# Replacements in a minibinder against an AsnC family regulator

The target was an AsnC family transcriptional regulator from Actinomycetes.

Target sequence: MPVDALDAKILRLLLDQPRTSVREYARVLGVARGTVQARIDRLERDGVITAYGPRLSAAALGHPLLAFVHIEVTQGHLEEVADALAEVPQIIEAFSTTGGGDLLTRVVARDAAHLEDVIQRLISLPGVVRTRTEMALRERVAHRMLPLVETVGGTDTSAGTSSGASAGSGAGKAR

Starting binder sequence: MNFADLDEEELREEMEKKTDKYEKWLVELKKALEKNDKEEAKKLREKIREIFREMLDIHLLLKEKNQ

In silico complex, binder last:
Amino acid sequence: MPVDALDAKILRLLLDQPRTSVREYARVLGVARGTVQARIDRLERDGVITAYGPRLSAAALGHPLLAFVHIEVTQGHLEEVADALAEVPQIIEAFSTTGGGDLLTRVVARDAAHLEDVIQRLISLPGVVRTRTEMALRERVAHRMLPLVETVGGTDTSAGTSSGASAGSGAGKAR
Amino acid sequence: MNFADLDEEELREEMEKKTDKYEKWLVELKKALEKNDKEEAKKLREKIREIFREMLDIHLLLKEKNQ
């Protein structure tokens, strides 16, 4: 189950060059194609790889306004409210949090009027007590997984790692 | 009020005040809707729309200062 150094290199290629082939990955890594395929199959089976697809820009999809909406929920209504959130396309991510069983949502909108419409839809849901909206100012770190992959592949157990250990660049090895 | 004359700390303070009021009015709106009080709901929606416009104005000024 642990991701090893070869797995991490395969994940890097999948993230950086998603539109190339397993054959090309094997060539770049200097390993057999069957080895790469078997590792990919295991990473999928183990849930390390959860999906394939492009990353998309909400802004480029005409939804440049980003807000975080905290939702306070009546005791016993969390599942009902969470199910209702799944029906709102503008909510692109939501979590229940430890602060009293409340929800934290990531909301995208075309403009202020659209964002207000979403917020009013949320407050109108049965079980929602209140909401608090924080509008995003500047994205400081974009969503990304590659630096994390580098930290878990930092123990060199694969044949693909060069002798340049003194200059290791894995996110977990880099300070 | 002309928010463009405010510095960043003053803008953040104004945003916090307006966000608090917006949150409160949304709670009152939900209560009005649950009671089928259409007149109160209409009044609250007008207030909510106006304060949200002000919040957006402040937001845009803060975004400029955080470029």
């Amino acid at each position: 189950m642990p991701v090893d150094a070869l797995d991490a290199k395969i994940l890097r290629l999948l993230l950086d060059q998603p539109r190339t082939s397993v054959r090309e990955y094997a060539r770049v890594l200097g390993v057999a194609r069957g080895t790469v395929q078997a590792r990919i199959d295991r990473l999928e089976r183990d849930g390390v790889i959860t999906a394939y697809g492009p990353r998309l820009s909400a802004a480029a999809l005409g939804h440049p306004l980003l807000a975080f909406v905290h939702i306070e929920v009546t005791q016993g209504h969390l599942e009902e409210v969470a199910d209702a959130l799944a029906e709102v396309p503008q909510i692109i991510e939501a979590f229940s949090t430890t602060g009293g069983g409340d929800l934290l949502t990531r909301v995208v909108a075309r403009d202020a009027a659209h964002l207000e419409d979403v917020i009013q839809r949320l407050i109108s849901l049965p079980g929602v007590v209140r909401t608090r909206t924080e509008m995003a100012l500047r994205e400081r770190v974009a969503h990304r997984m590659l630096p994390l992959v580098e930290t878990v592949g930092g123990t060199d157990t694969s044949a693909g790692t060069s002798s340049g250990a003194s200059a290791g660049s894995g996110a977990g090895k880099a300070r | 009020m002309n928010f463009a004359d405010l510095d960043e700390e003053e803008l953040r303070e104004e945003m916090e005040k307006k966000t608090d009021k917006y949150e409160k009015w949304l709670v009152e709106l939900k209560k009005a809707l649950e009671k089928n009080d259409k007149e109160e709901a209409k009044k609250l929606r007008e207030k909510i729309r106006e304060i949200f416009r002000e919040m957006l104005d402040i937001h845009l000024l803060l975004k400029e200062k955080n470029q």

All structures and outcomes here were predicted rather than measured, and real binding may differ.

## Glu16Val and Leu26Ile

The first variant combined Glu16Val and Leu26Ile and was predicted to bind far more weakly than the starting design, which remained the template. In the binder's first helix, Glu16 had grazed target Arg132, and Leu26 had rested against target Ile123. The variant could not be placed reliably on the target, so no new contacts explain the loss.

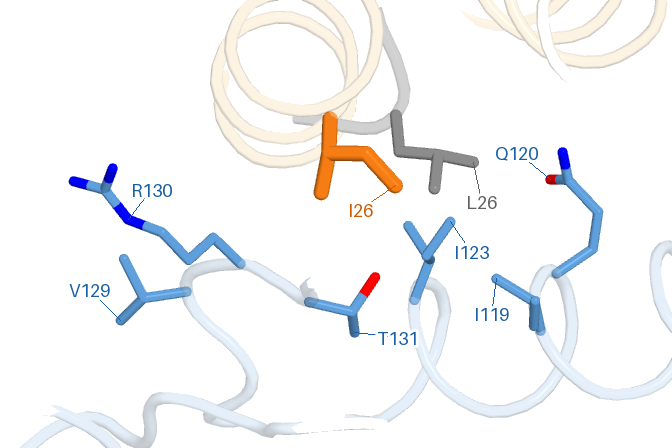
Leu26Ile is shown with the old side chain in gray, the new one in orange and target residues, including Ile119, Gln120 and Ile123, in blue. The close-ups each come from a single predicted structure, whose polar contacts are dashed; only those that persist from model to model count as bonds in the text.

## Leu29Phe

Leu29Phe left predicted binding about the same and was not kept. In the first helix, leucine had scarcely reached target Gln120, whereas the larger ring lay against it, to no evident benefit.

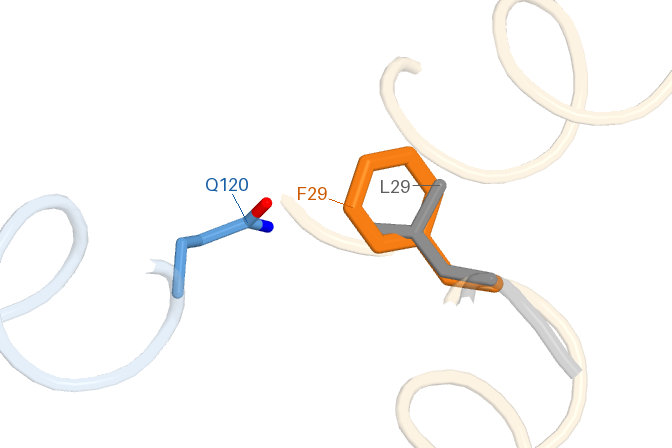
Leu29Phe is shown beside target Gln120.

## Glu23Leu and Lys30His

With Glu23Leu and Lys30His, the binder was predicted to bind much more weakly. Glu23, in the first helix, had formed salt bridges with target Arg130 and Arg132. Two turns along, Lys30 had hydrogen-bonded to the target backbone at Ile123 and Leu125 while touching Ile123 and Val128. Leucine lacks glutamate's charge and histidine lacks lysine's reach, but the modelled complex was too uncertain to show what mattered.

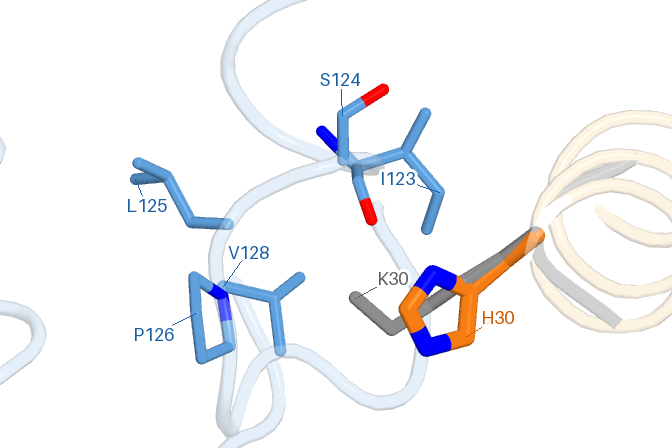
Lys30His, overlaid on the template's pose, is shown near target Ile123, Leu125 and Val128.

## His59Phe

The His59Phe variant was predicted to bind more tightly and became the template. In the second helix, histidine had contacted target Met135 and Leu137; phenylalanine kept both and added Leu65 and Ala136. All of these are nonpolar, so the patch probably suited a hydrocarbon ring better than a polar one. Elsewhere, binder Lys63 gained a hydrogen bond to the backbone of target Leu137, while binder Phe52 lost contact with target Ile119 and Met135.

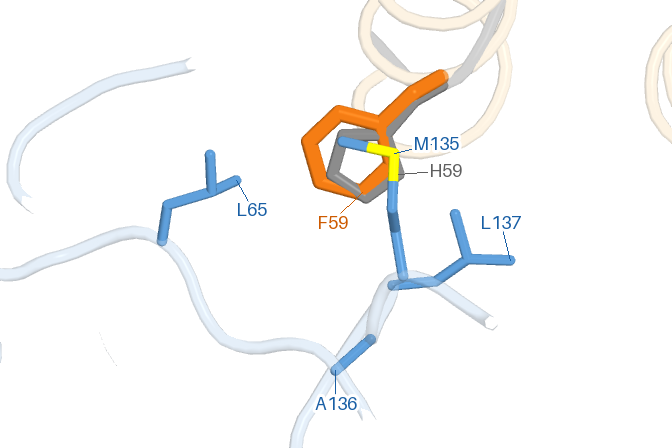
His59Phe is shown among target Leu65, Met135, Ala136 and Leu137.

## Glu23Phe and Asn66His

Pairing Glu23Phe with Asn66His gave a variant predicted to bind far more weakly than the new template. Glu23 had paired with target Arg130 and Arg132, and Asn66, near the end of the second helix, had hydrogen-bonded to target Arg140 and, through its backbone, to Arg138. No dependable binding arrangement emerged, and neither replacement could be singled out.

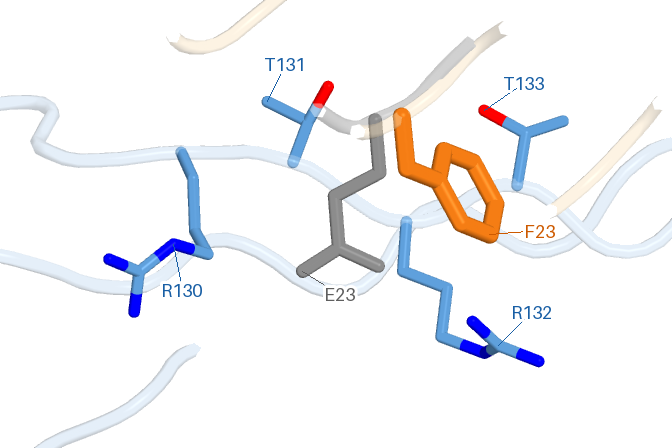
Glu23Phe is shown alongside target Arg130, Thr131 and Arg132.

## Glu23Gln and Lys30Tyr

The variant carrying Glu23Gln and Lys30Tyr was also predicted to bind much more weakly. Glutamine removed the charge facing the target's arginines, and tyrosine removed the amine suited to bonding with the target backbone at Ile123 and Leu125. Either could have contributed, but the binder's position was unresolved.

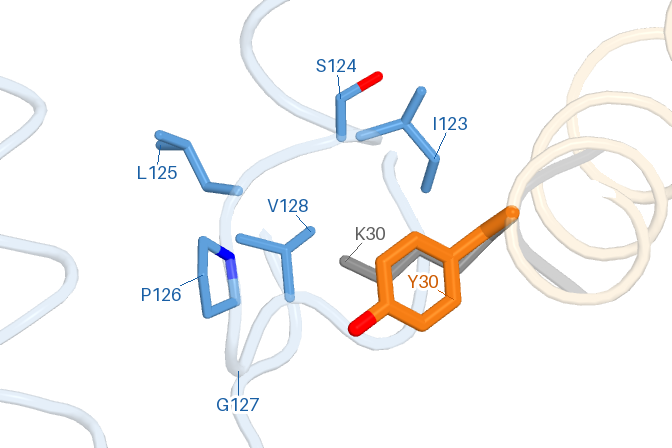
Lys30Tyr, superimposed on the template's pose, is shown beside target residues Ile123 through Val128.

## Lys30His and Phe52Tyr

Together, Lys30His and Phe52Tyr weakened predicted binding, so the template stood. His30 only brushed target Ile123 and Ser124, without lysine's backbone hydrogen bonds. In the second helix, Phe52 had lain against target Ala112, Leu115 and Glu116; tyrosine exchanged Leu115 for Met135 and added a hydrogen bond to the Ala112 backbone.

Binder Asn66 gained contact with target Leu137, but binder Glu16 lost a salt bridge to target Arg132, and binder Leu26 parted from target Ile123. A looser first helix is a plausible cause, though the tyrosine may have shared responsibility.

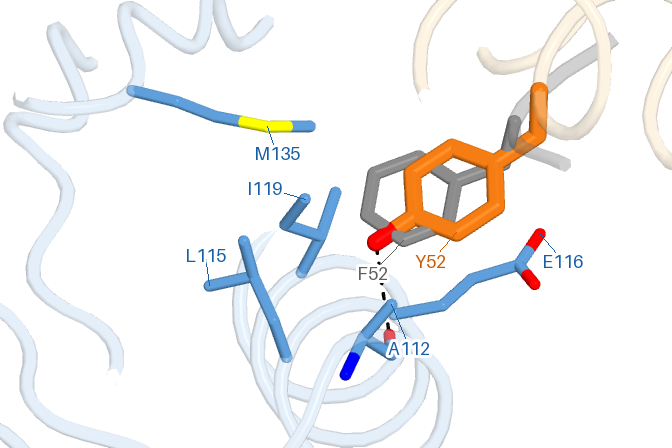
Phe52Tyr is shown with target Ala112, Leu115, Glu116 and Met135.

## Leu26Phe

With Leu26Phe alone, the binder was predicted to bind far more weakly. Leucine had sat against target Ile123, and the phenylalanine variant had no trustworthy placement. This suggests a snug site with little room for a rigid ring.

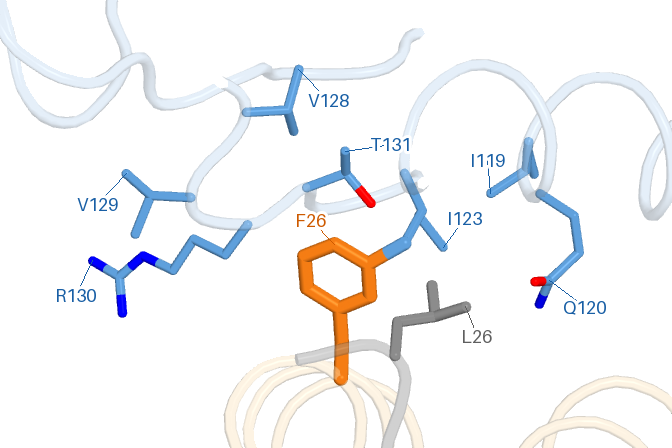
Leu26Phe is shown near target Ile119, Gln120, Ile123 and Thr131.

## Asp20Thr and Leu26Met

Predicted binding fell sharply with Asp20Thr and Leu26Met. The pair removed the charge behind Asp20's salt bridge to target Arg132 and reshaped the side chain facing target Ile123, leaving no reliable model of the complex. Isoleucine, phenylalanine and methionine at binder position 26 had each accompanied a large loss, hinting that leucine's shape mattered, although only phenylalanine was tested alone.

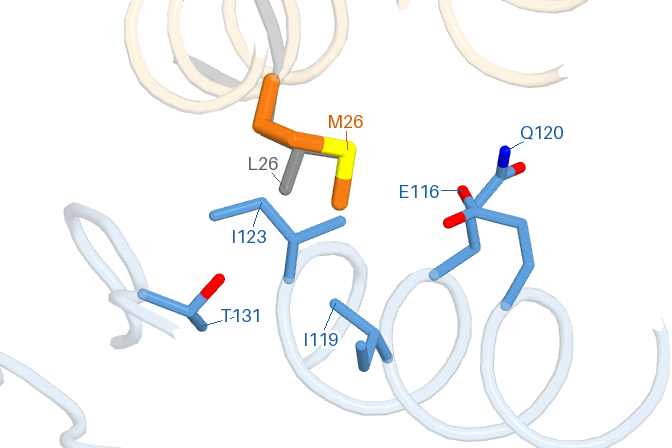
Leu26Met is shown with target Ile119, Gln120 and Ile123.

## Glu23Met

The Glu23Met variant was predicted to bind more weakly and was set aside. Methionine lay along target Arg130, Thr131 and Arg132 but could not form glutamate's salt bridges. A nonpolar side chain was probably a poor match for this charged stretch.

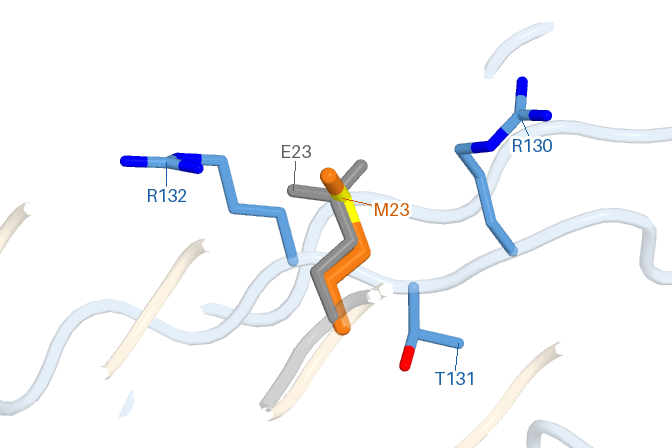
Glu23Met is shown against target Arg130, Thr131 and Arg132.

## Asn66Thr

Asn66Thr made little difference to predicted binding and was not carried forward. Asparagine's hydrogen bonds to target Arg138 and Arg140 gave way to one from the threonine backbone to Arg140, and binder Lys63 lost its bond to the backbone of target Leu137. This end of the helix apparently tolerated some rearrangement.

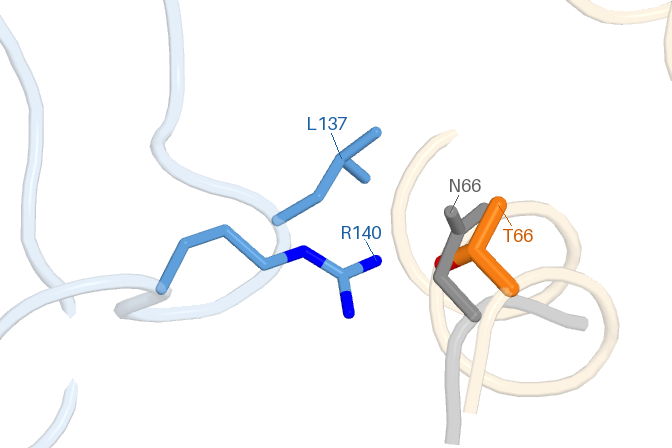
Asn66Thr is shown near target Leu137 and Arg140.

## Lys30Glu and Phe59Trp

Combining Lys30Glu and Phe59Trp produced a variant predicted to bind far more weakly. Glutamate cannot donate the hydrogen bonds that lysine had made to the target backbone at Ile123 and Leu125. Tryptophan may also have crowded the patch around target Leu65, Met135 and Leu137, where phenylalanine had sat. Without a credible bound structure, both explanations remained conjecture.

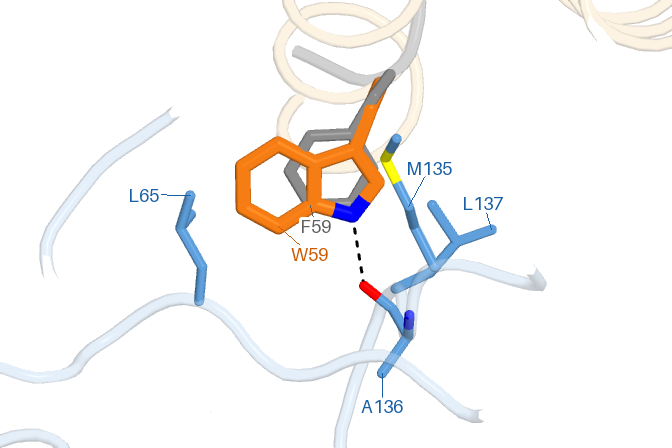
Phe59Trp is shown among target Leu65, Met135, Ala136 and Leu137.

## Leu56Tyr

With Leu56Tyr, the binder was predicted to bind more tightly, and Tyr56 joined Phe59 in the template. Leucine had contacted target Ala112, whereas tyrosine reached both Ala112 and Leu65. Sitting a helical turn from binder Phe59, its ring probably extended the coverage of the same nonpolar surface.

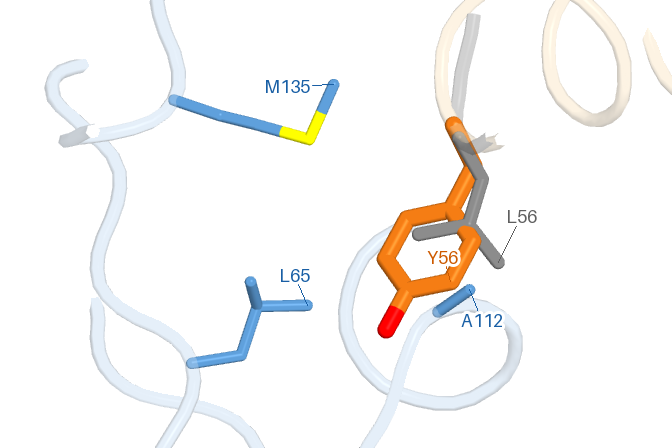
Leu56Tyr is shown with target Leu65, Ala112 and Met135.

## Arg45Gln and Asn66Gln

The variant with Arg45Gln and Asn66Gln was predicted to bind more tightly still, and both replacements entered the template. In the second helix, Arg45 had only skimmed target Gln120, while Gln45 hydrogen-bonded to it. Gln66 preserved asparagine's contact with target Leu137 and its hydrogen bond to Arg140, and also leaned against Arg138.

Binder Leu26 gained contact with target Gln120, and binder Lys63 lost its bond to the backbone of target Leu137. Glutamine's neutral amide and moderate reach may have suited both polar sites, but the two contributions were not separated.

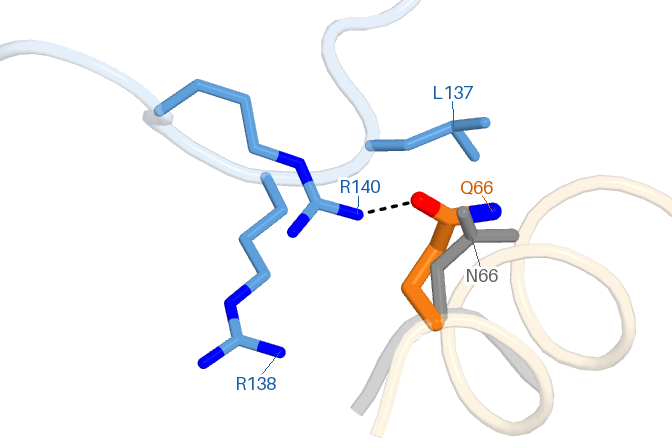
Asn66Gln is shown beside target Leu137, Arg138 and Arg140.

## Glu23Ser

The Glu23Ser variant was predicted to bind about as tightly as the template, which kept its glutamate. Serine gave up the salt bridges to target Arg130 and Arg132 and hydrogen-bonded to the backbone of Thr131 instead. The charge was therefore dispensable, at least in this template. A small polar group may have compensated in a way that methionine could not.

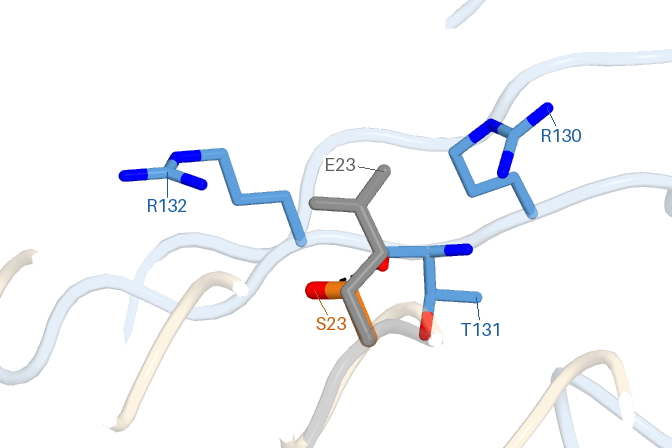
Glu23Ser is shown alongside target Arg130, Thr131 and Arg132.

## Lys24Asp and Leu29Phe

Lys24Asp with Leu29Phe left predicted binding essentially unchanged, and neither was adopted. Lys24 had made no consistent target contact, whereas Asp24 formed a salt bridge with target Arg130. Phe29, like the leucine before it, hardly reached target Gln120, and binder Leu26 lost its contact with that residue. The new salt bridge may have been offset, or simply worth little.

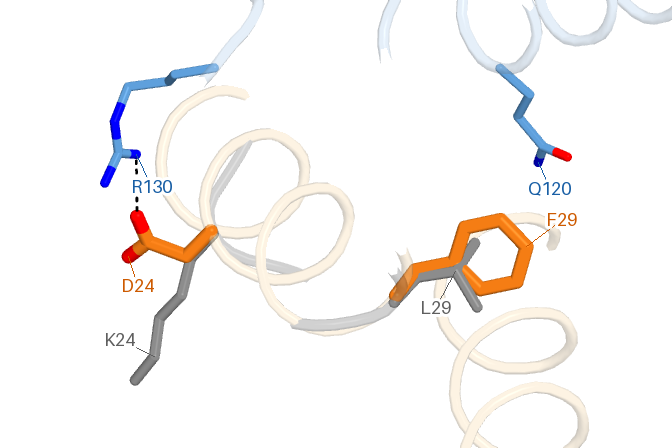
Leu29Phe and Lys24Asp are shown with target Gln120 and Arg130.

## Arg45Gln, Leu56Tyr, His59Phe and Asn66Gln together

The best design carried these four replacements, all in the second helix. It was predicted to bind far more tightly than the starting binder, and its interface was modelled with confidence.

Final binder sequence: MNFADLDEEELREEMEKKTDKYEKWLVELKKALEKNDKEEAKKLQEKIREIFREMYDIFLLLKEKQQ

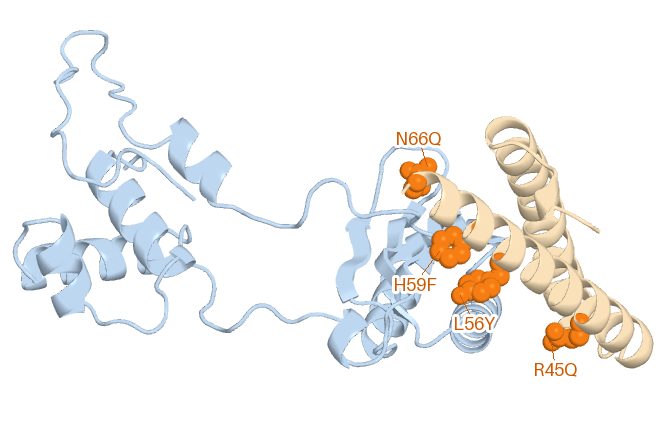
The final complex is shown with the target in pale blue, the binder in pale orange and the side chains that differ from the start as orange spheres.

## What the predictions favored

On the binder's second helix, the predictions favored aromatic side chains over the target's nonpolar surface: Phe59 against target Leu65, Met135 and Leu137, and Tyr56 against target Leu65 and Ala112. Each helped as a single replacement. Binder Phe52 covered the target helix from Ala112 to Ile119, while binder Leu62 and Lys63 met target Leu137. Glutamines at binder positions 45 and 66, bonding to target Gln120 and Arg140, were favored as a pair.

On the first helix, the predictions favored keeping Leu26 against target Ile123 and Lys30 within reach of the target backbone, although Lys30 was never replaced alone. Binder Glu16, Asp20 and Glu23 supplied negative charge opposite target Arg132, with Glu23 also reaching Arg130, and serine served about equally well at position 23.

The clearest things to avoid were a bulky ring at binder position 26 and a nonpolar side chain at 23. Additional contacts from positions 24 and 29 brought no predicted gain in binding.